# Side-chain swaps in a minibinder against a Phaeodactylibacter protein

The target is a nucleotidyltransferase domain-containing protein from Phaeodactylibacter.

Target sequence: MERVEFNGIPERVKAKVAEVDAEARVILFGSRARGDHKSDSDWDFLIITRQKVSPSIYNKIGALLYDIELDAEQIISYIIENEDTWHKYQESELYKYVKEEGIEVFVSKAA

Starting binder: HLSPEELRKLRREMLNVLTYEAQERKAKVKSPAERAALYQEMVAIARRNAEQAGARYLRRAMKILNTLFGVR

Predicted structure:
């Protein structure tokens, strides 16, 4: 019943990602951002980090978000991008989806 | 034979590898033909992975690939 806005999933994801990169941006997109999701829809996140995109960062973030998946019984999908490459590839399809429907997540936002 | 928990972990790990490889390889593509070929290759990989990870993996994998490659 403490479902303030996103049942805490986006905020929990942001908090865990911040453990890896405190300045990373976490953006919700897809059906949960559009509001046309089904009850079993994934939570889709774009994570923009200053670190290099590598298997290492995928493994580290994946392990942290796995704990949320287990606890909340939700499916969390993510794509990790580097801030510099993200900025340079404004014509990418992912960039367009995020511009159209993305919702940036902030940890300390009330309600 | 995997428990539900083990299957979720396997699915996560396979999705991470697929996503990273698709991103890395897509960045090196220089033509629409190469892009289309890469997409089909990644789809084939996802279908093969689904033989072990199951239908929920395939649905998630296809969503990621379609998002990355602009297939709606």
């Amino acid at each position: 019943m403490e479902r303030v806005e996103f049942n805490g999933i986006p905020e929990r994801v942001k908090a865990k990602v911040a453990e890896v990169d405190a300045e990373a941006r976490v953006i919700l997109f897809g059906s949960r951002a559009r509001g046309d999701h089904k009850s079993d829809s994934d939570w889709d996140f774009l994570i923009i980090t200053r670190q290099k995109v590598s298997p290492s960062i995928y493994n580290k973030i994946g392990a942290l978000l796995y704990d949320i998946e287990l606890d909340a019984e939700q499916i969390i999908s993510y794509i990790i991008e580097n801030e510099d490459t993200w900025h340079k590839y404004q014509e990418s399809e992912l960039y367009k989806y995020v511009k159209e429907e993305g919702i940036e997540v902030f940890v300390s936002k009330a309600a | 034979h995997l428990s539900p928990e083990e299957l979720r972990k396997l699915r996560r790990e396979m999705l991470n590898v697929l996503t990273y490889e698709a991103q890395e390889r897509k960045a090196k593509v220089k033509s629409p033909a190469e892009r289309a070929a890469l997409y089909q290759e990644m789809v084939a990989i996802a279908r093969r992975n689904a033989e072990q990870a199951g239908a929920r993996y395939l649905r998630r994998a296809m969503k990621i690939l379609n998002t990355l490659f602009g297939v709606r």

All structures and outcomes described here are computed predictions, and none has been tested by experiment.

1. The first candidate, K9→L + Q23→L + R35→M, is predicted to be very harmful relative to the starting binder, which remains the reference. In that binder, K9 lies against target Y66, Q23 hydrogen-bonds to target Y58, E81 and the I80 backbone, and R35 pairs with target E93. The nonpolar replacements cannot make such polar contacts, and no reliable bound arrangement emerges.

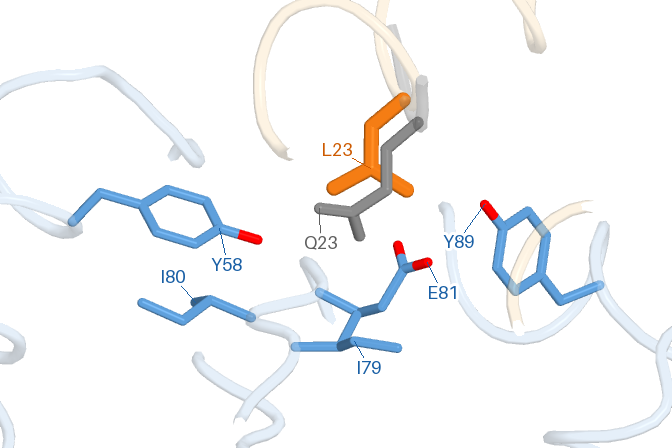
Q23→L beside target Y58, I79, I80, E81 and Y89, with the old side chain gray, the new one orange and the target's residues blue. These views use one predicted model apiece and draw its polar contacts as dashes; the text follows the consensus of the predictions, so the two can differ.

2. With N16→Q + K63→N, predicted binding is reduced. In helix 1, the longer glutamine reaches the backbone of target Y58 but loses contact with target Y78. In helix 3, a salt bridge to target D44 gives way to neutral hydrogen bonds with D42 and D44. Either loss could be responsible.

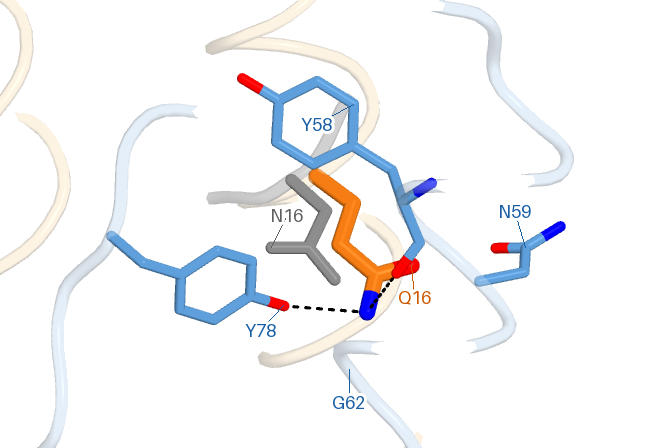
N16→Q with target Y58, N59, G62 and Y78.

3. R35→Y + L68→K comes out far behind in the prediction. The binder cannot be placed with any certainty. The swaps remove the charge paired with target E93 and put a charge where leucine meets the hydrophobic target I79.

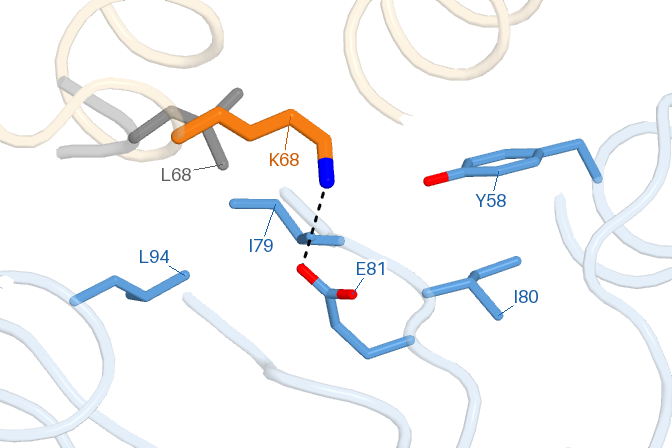
L68→K with target Y58, I79, I80, E81 and L94.

4. Predicted affinity decreases sharply with E5→K + Y20→A + K63→R. Binder position 5 leaves target Y66 and L70, while alanine at 20 keeps target P55 and Y58 but no longer reaches V53 or S54. R63 pairs with both target D42 and D44, which apparently cannot offset the lost coverage.

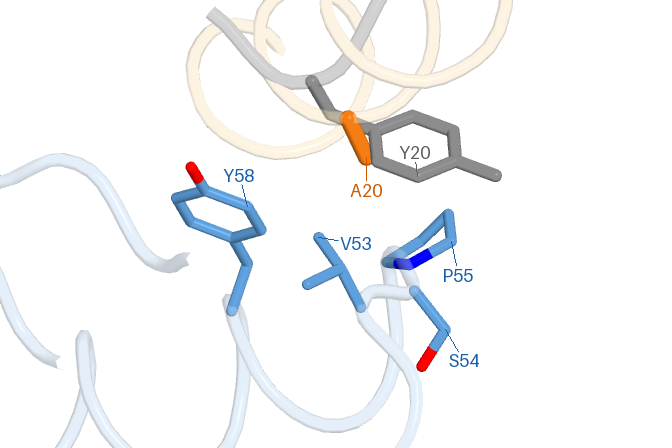
Y20→A with target V53, S54, P55 and Y58.

5. Y20→W is predicted to be helpful and becomes the reference. Tryptophan covers the same target patch of V53, S54, P55 and Y58 and adds a hydrogen bond to the V53 backbone. Binder N16 also gains one to target N59. The larger ring may fit this version of the interface more closely.

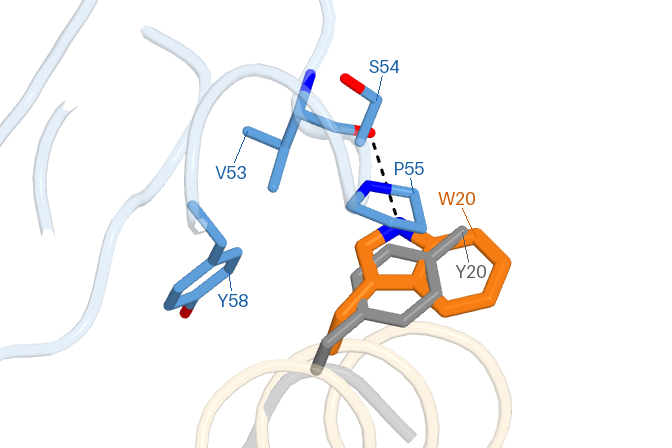
Y20→W with target V53, S54, P55 and Y58.

6. For R8→Y + W20→S, predicted binding is greatly reduced. Binder Y8 stays against target Y66 without arginine's hydrogen bond, and the small serine only grazes target S54 and P55. Uncovering this patch is a plausible cause, as in candidate 4, though neither candidate isolates it.

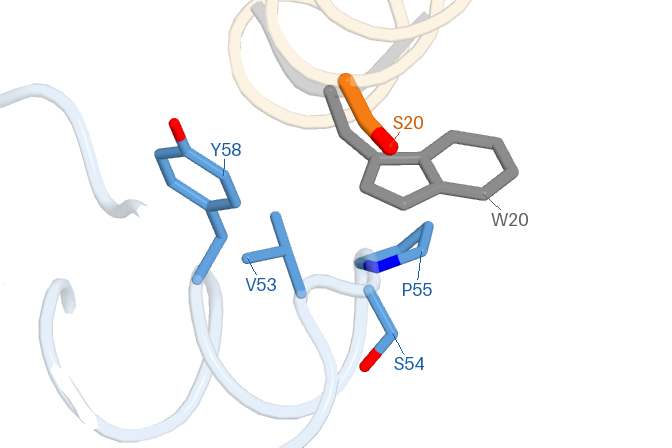
W20→S with target V53, S54, P55 and Y58.

7. A27→E comes out behind in the prediction. Alanine in helix 1 hardly reaches target Y89, whereas glutamate rests against it and forms a hydrogen bond. However, the new negative charge sits near target E81, and repulsion probably outweighs the gain.

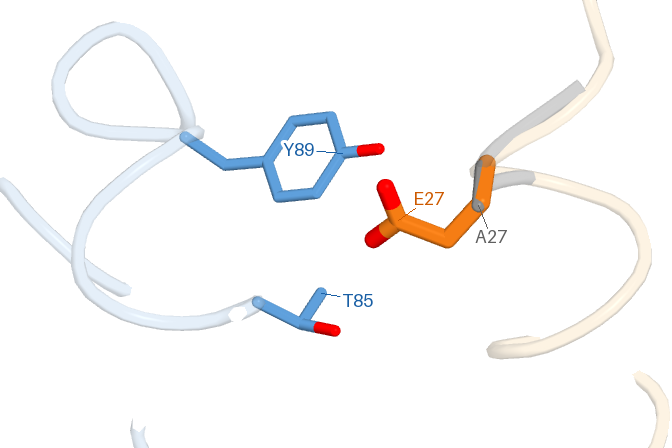
A27→E with target T85 and Y89.

8. The helix 3 swap R60→I is predicted to be harmful. Isoleucine preserves contact with target I75 but gives up the salt bridge to target E69 and the hydrogen bond to the I76 backbone. Although binder R12 now pairs with E69, the result suggests that position 60 needs arginine's polar tip.

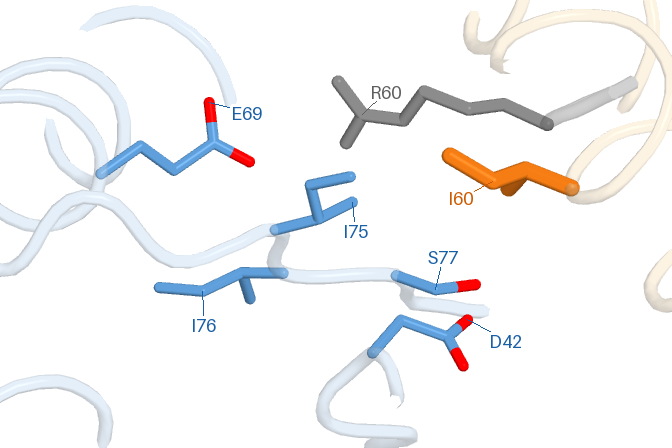
R60→I with target D42, E69, I75, I76 and S77.

9. Predicted affinity decreases with R8→F + R35→Q. Phenylalanine lies against target Y66 but cannot hydrogen-bond to it, and position 35 loses a marginal contact with target E93. Binder R12 and N16 also slip from target Y66 and Y78, respectively, hinting at a looser helix 1.

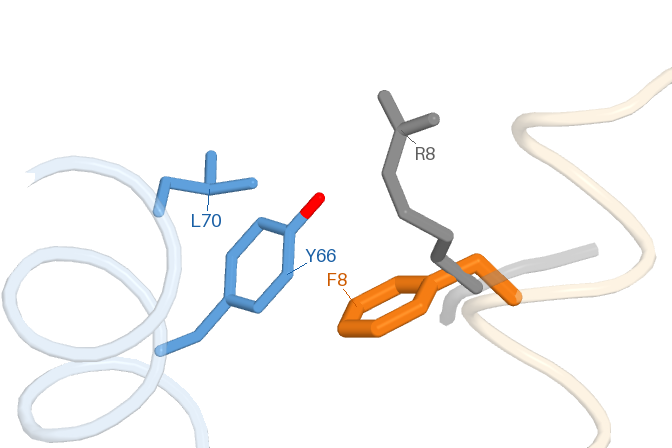
R8→F with target Y66 and L70.

10. E13→H + L68→F falls far behind in the prediction. The local contacts explain little, since position 13 still brushes target N59 and position 68 still meets target I79. Binder K63 loses target D42 and binder N16 its bond to N59, so the bulkier phenylalanine may shift the helices.

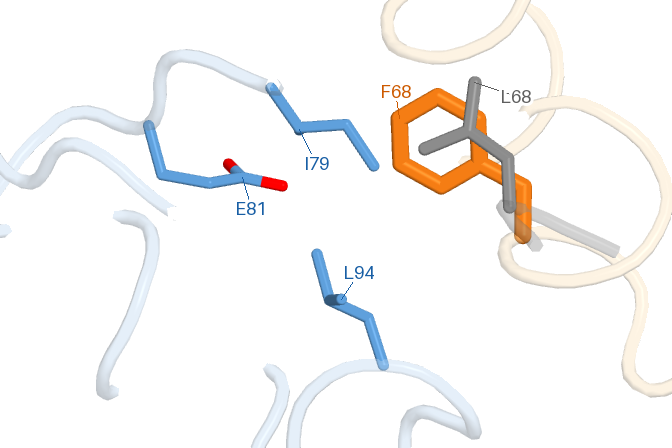
L68→F with target I79, E81 and L94.

11. R12→S + R60→E is predicted to be very harmful. Serine withdraws from target G62 and Y66 and scarcely reaches Y78. Glutamate loses the bonds to target E69 and I76 and brings negative charge to an acidic region. Candidate 8 suggests that losing R60 accounts for at least part of the decline.

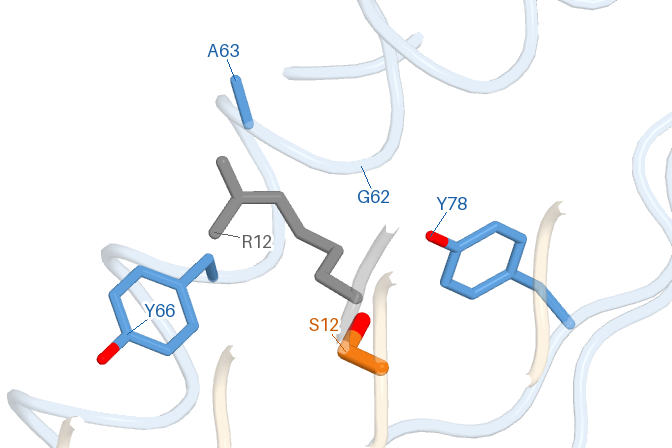
R12→S with target G62, A63, Y66 and Y78.

12. With G70→Y, predicted binding is strongly reduced. This binder loop position goes from skimming target E93 and Y97 to lying against both and K96, with a hydrogen bond to target E100. The added contacts do not explain the result, but the loop may need a backbone conformation that glycine adopts more easily.

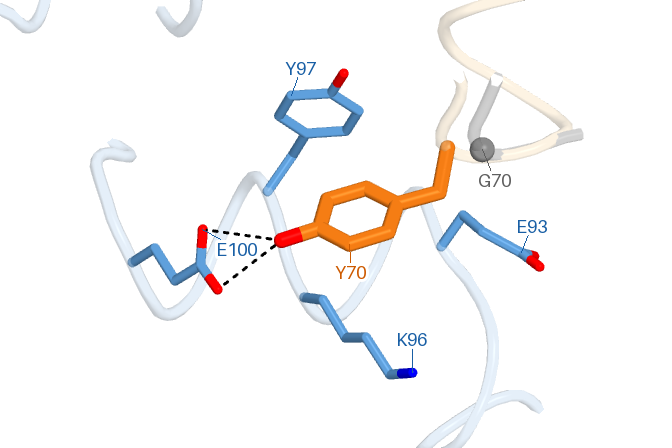
G70→Y with target E93, K96, Y97 and E100.

13. Predicted affinity increases with R12→H + R35→K + E41→D, and this candidate becomes the reference. Histidine retains target G62 and Y66, adds contact with Y78, and hydrogen-bonds to Y78 and the G62 backbone. Binder K35 and D41, in helix 2, make no lasting contact here. The compact polar ring is the likeliest contributor, although it is not tested alone.

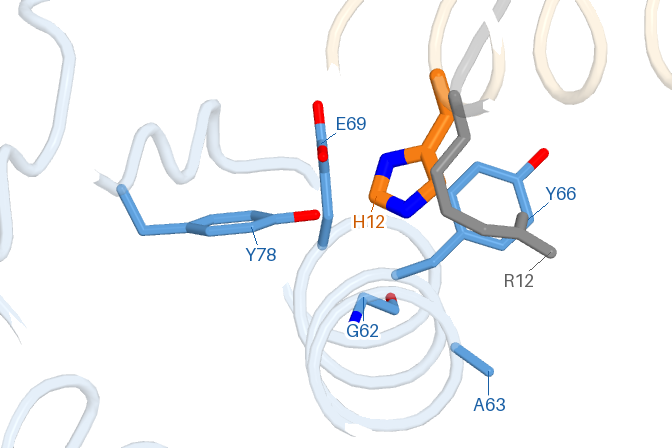
R12→H with target G62, A63, Y66, E69 and Y78.

14. M14→Q + R56→E comes out ahead in the prediction and is carried forward as the reference. Neither original binder residue holds the target, Q14 stays clear, and E56 only brushes target I75. Binder W20 regains its bond to the V53 backbone while H12 loses its bond to Y78. These contacts offer no clear explanation, so the benefit may be indirect.

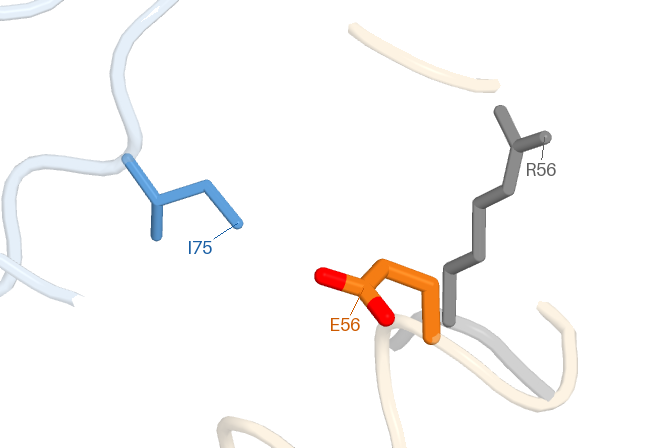
R56→E with target I75.

15. Under W20→Y, predicted binding is essentially unchanged, and the reference keeps tryptophan. Tyrosine covers target V53, S54, P55 and Y58 without the backbone hydrogen bond. The advantage seen in candidate 5 therefore seems to depend on the rest of the binder.

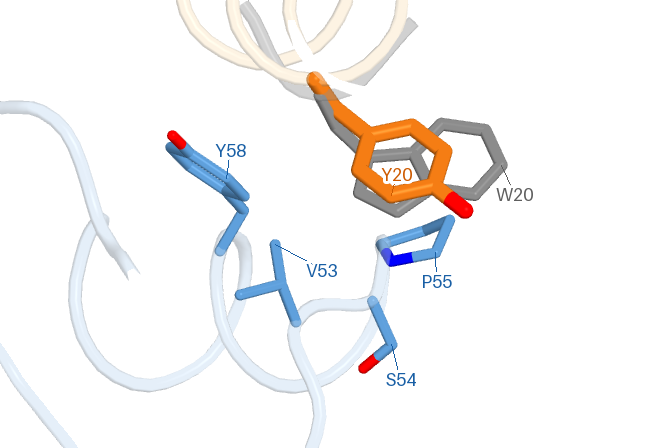
W20→Y with target V53, S54, P55 and Y58.

16. K35→Y is predicted to be harmless, but with no gain it is not adopted. In the current reference, lysine forms a salt bridge with target E93, while tyrosine makes no lasting contact. That bridge appears dispensable, which points to L68→K as the likelier problem in candidate 3, albeit in a different background.

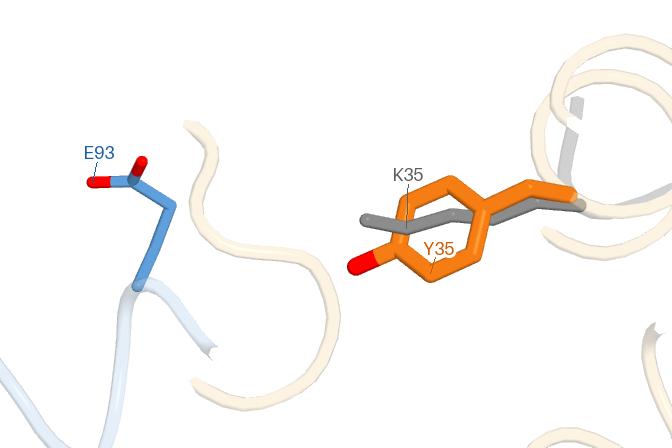
K35→Y with target E93.

17. H12→F + I64→E + L68→H comes out far behind in the prediction. No dependable complex is obtained. Phenylalanine cannot make histidine's bond to the target G62 backbone, glutamate adds charge near target S77, and histidine puts a polar ring beside target I79. Their effects cannot be separated.

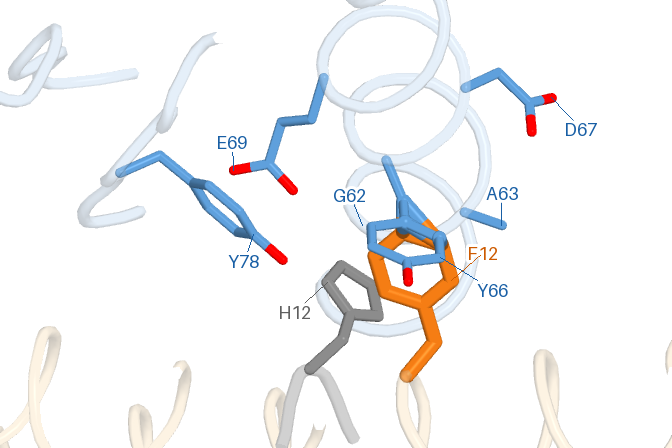
H12→F with target G62, A63, Y66, D67, E69 and Y78.

18. W20→L leaves predicted affinity about the same, and the reference stands. Leucine loses the hydrogen bond but still covers target V53, S54, P55 and Y58. In this background, sufficient nonpolar bulk seems to matter more than an aromatic ring.

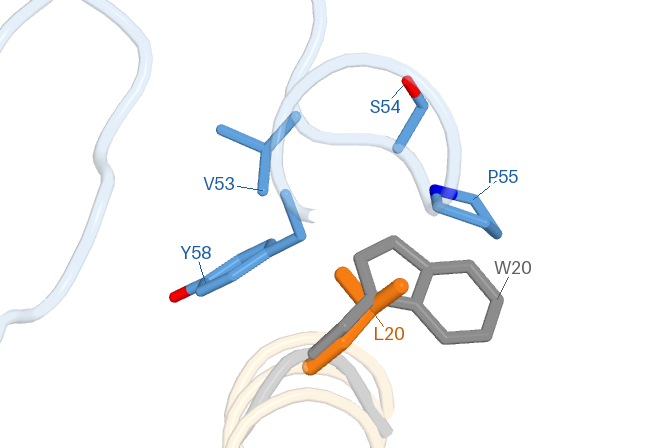
W20→L with target V53, S54, P55 and Y58.

The best design overall is candidate 14, which carries R12→H + M14→Q + Y20→W + R35→K + E41→D + R56→E. It comes out far ahead of the starting binder in the prediction, with a confidently modelled interface.

Final binder: HLSPEELRKLRHEQLNVLTWEAQERKAKVKSPAEKAALYQDMVAIARRNAEQAGAEYLRRAMKILNTLFGVR

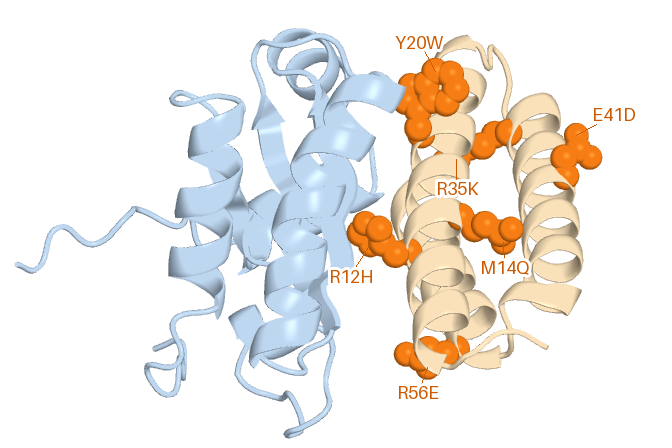
The final complex, with the target pale blue, the binder pale orange and side chains that differ from the start shown as orange spheres.

The predictions favor an interface carried by binder helices 1 and 3. In helix 1, position 20 needs a large hydrophobic side chain over target V53, S54, P55 and Y58, with tryptophan, tyrosine and leucine comparable in the final background. The favored design also places R8 against target Y66 and L70, H12 among target G62, Y66 and Y78, and T19 against target Y58. The amides of binder N16 and Q23 supply hydrogen bonds, the first to target Y78 and the second to target Y58, I80 and E81. Support for these residues comes from the modelled contacts and, at most, from combined swaps.

In helix 3, the predictions favor positive charge facing the target's acidic residues. The clearest case is binder R60 at target E69, with R59 and K63 at target D42 and D44. Binder T67 and L68 cover target I79, and every candidate that replaces L68 fares much worse in the prediction, though always alongside other swaps. The salt bridge from position 35 appears optional. The predictions argue against small residues at 20, an acid at 27 near target E81, removal of the arginine at 60, and a bulky replacement for the loop glycine at 70, even where such a swap adds contacts.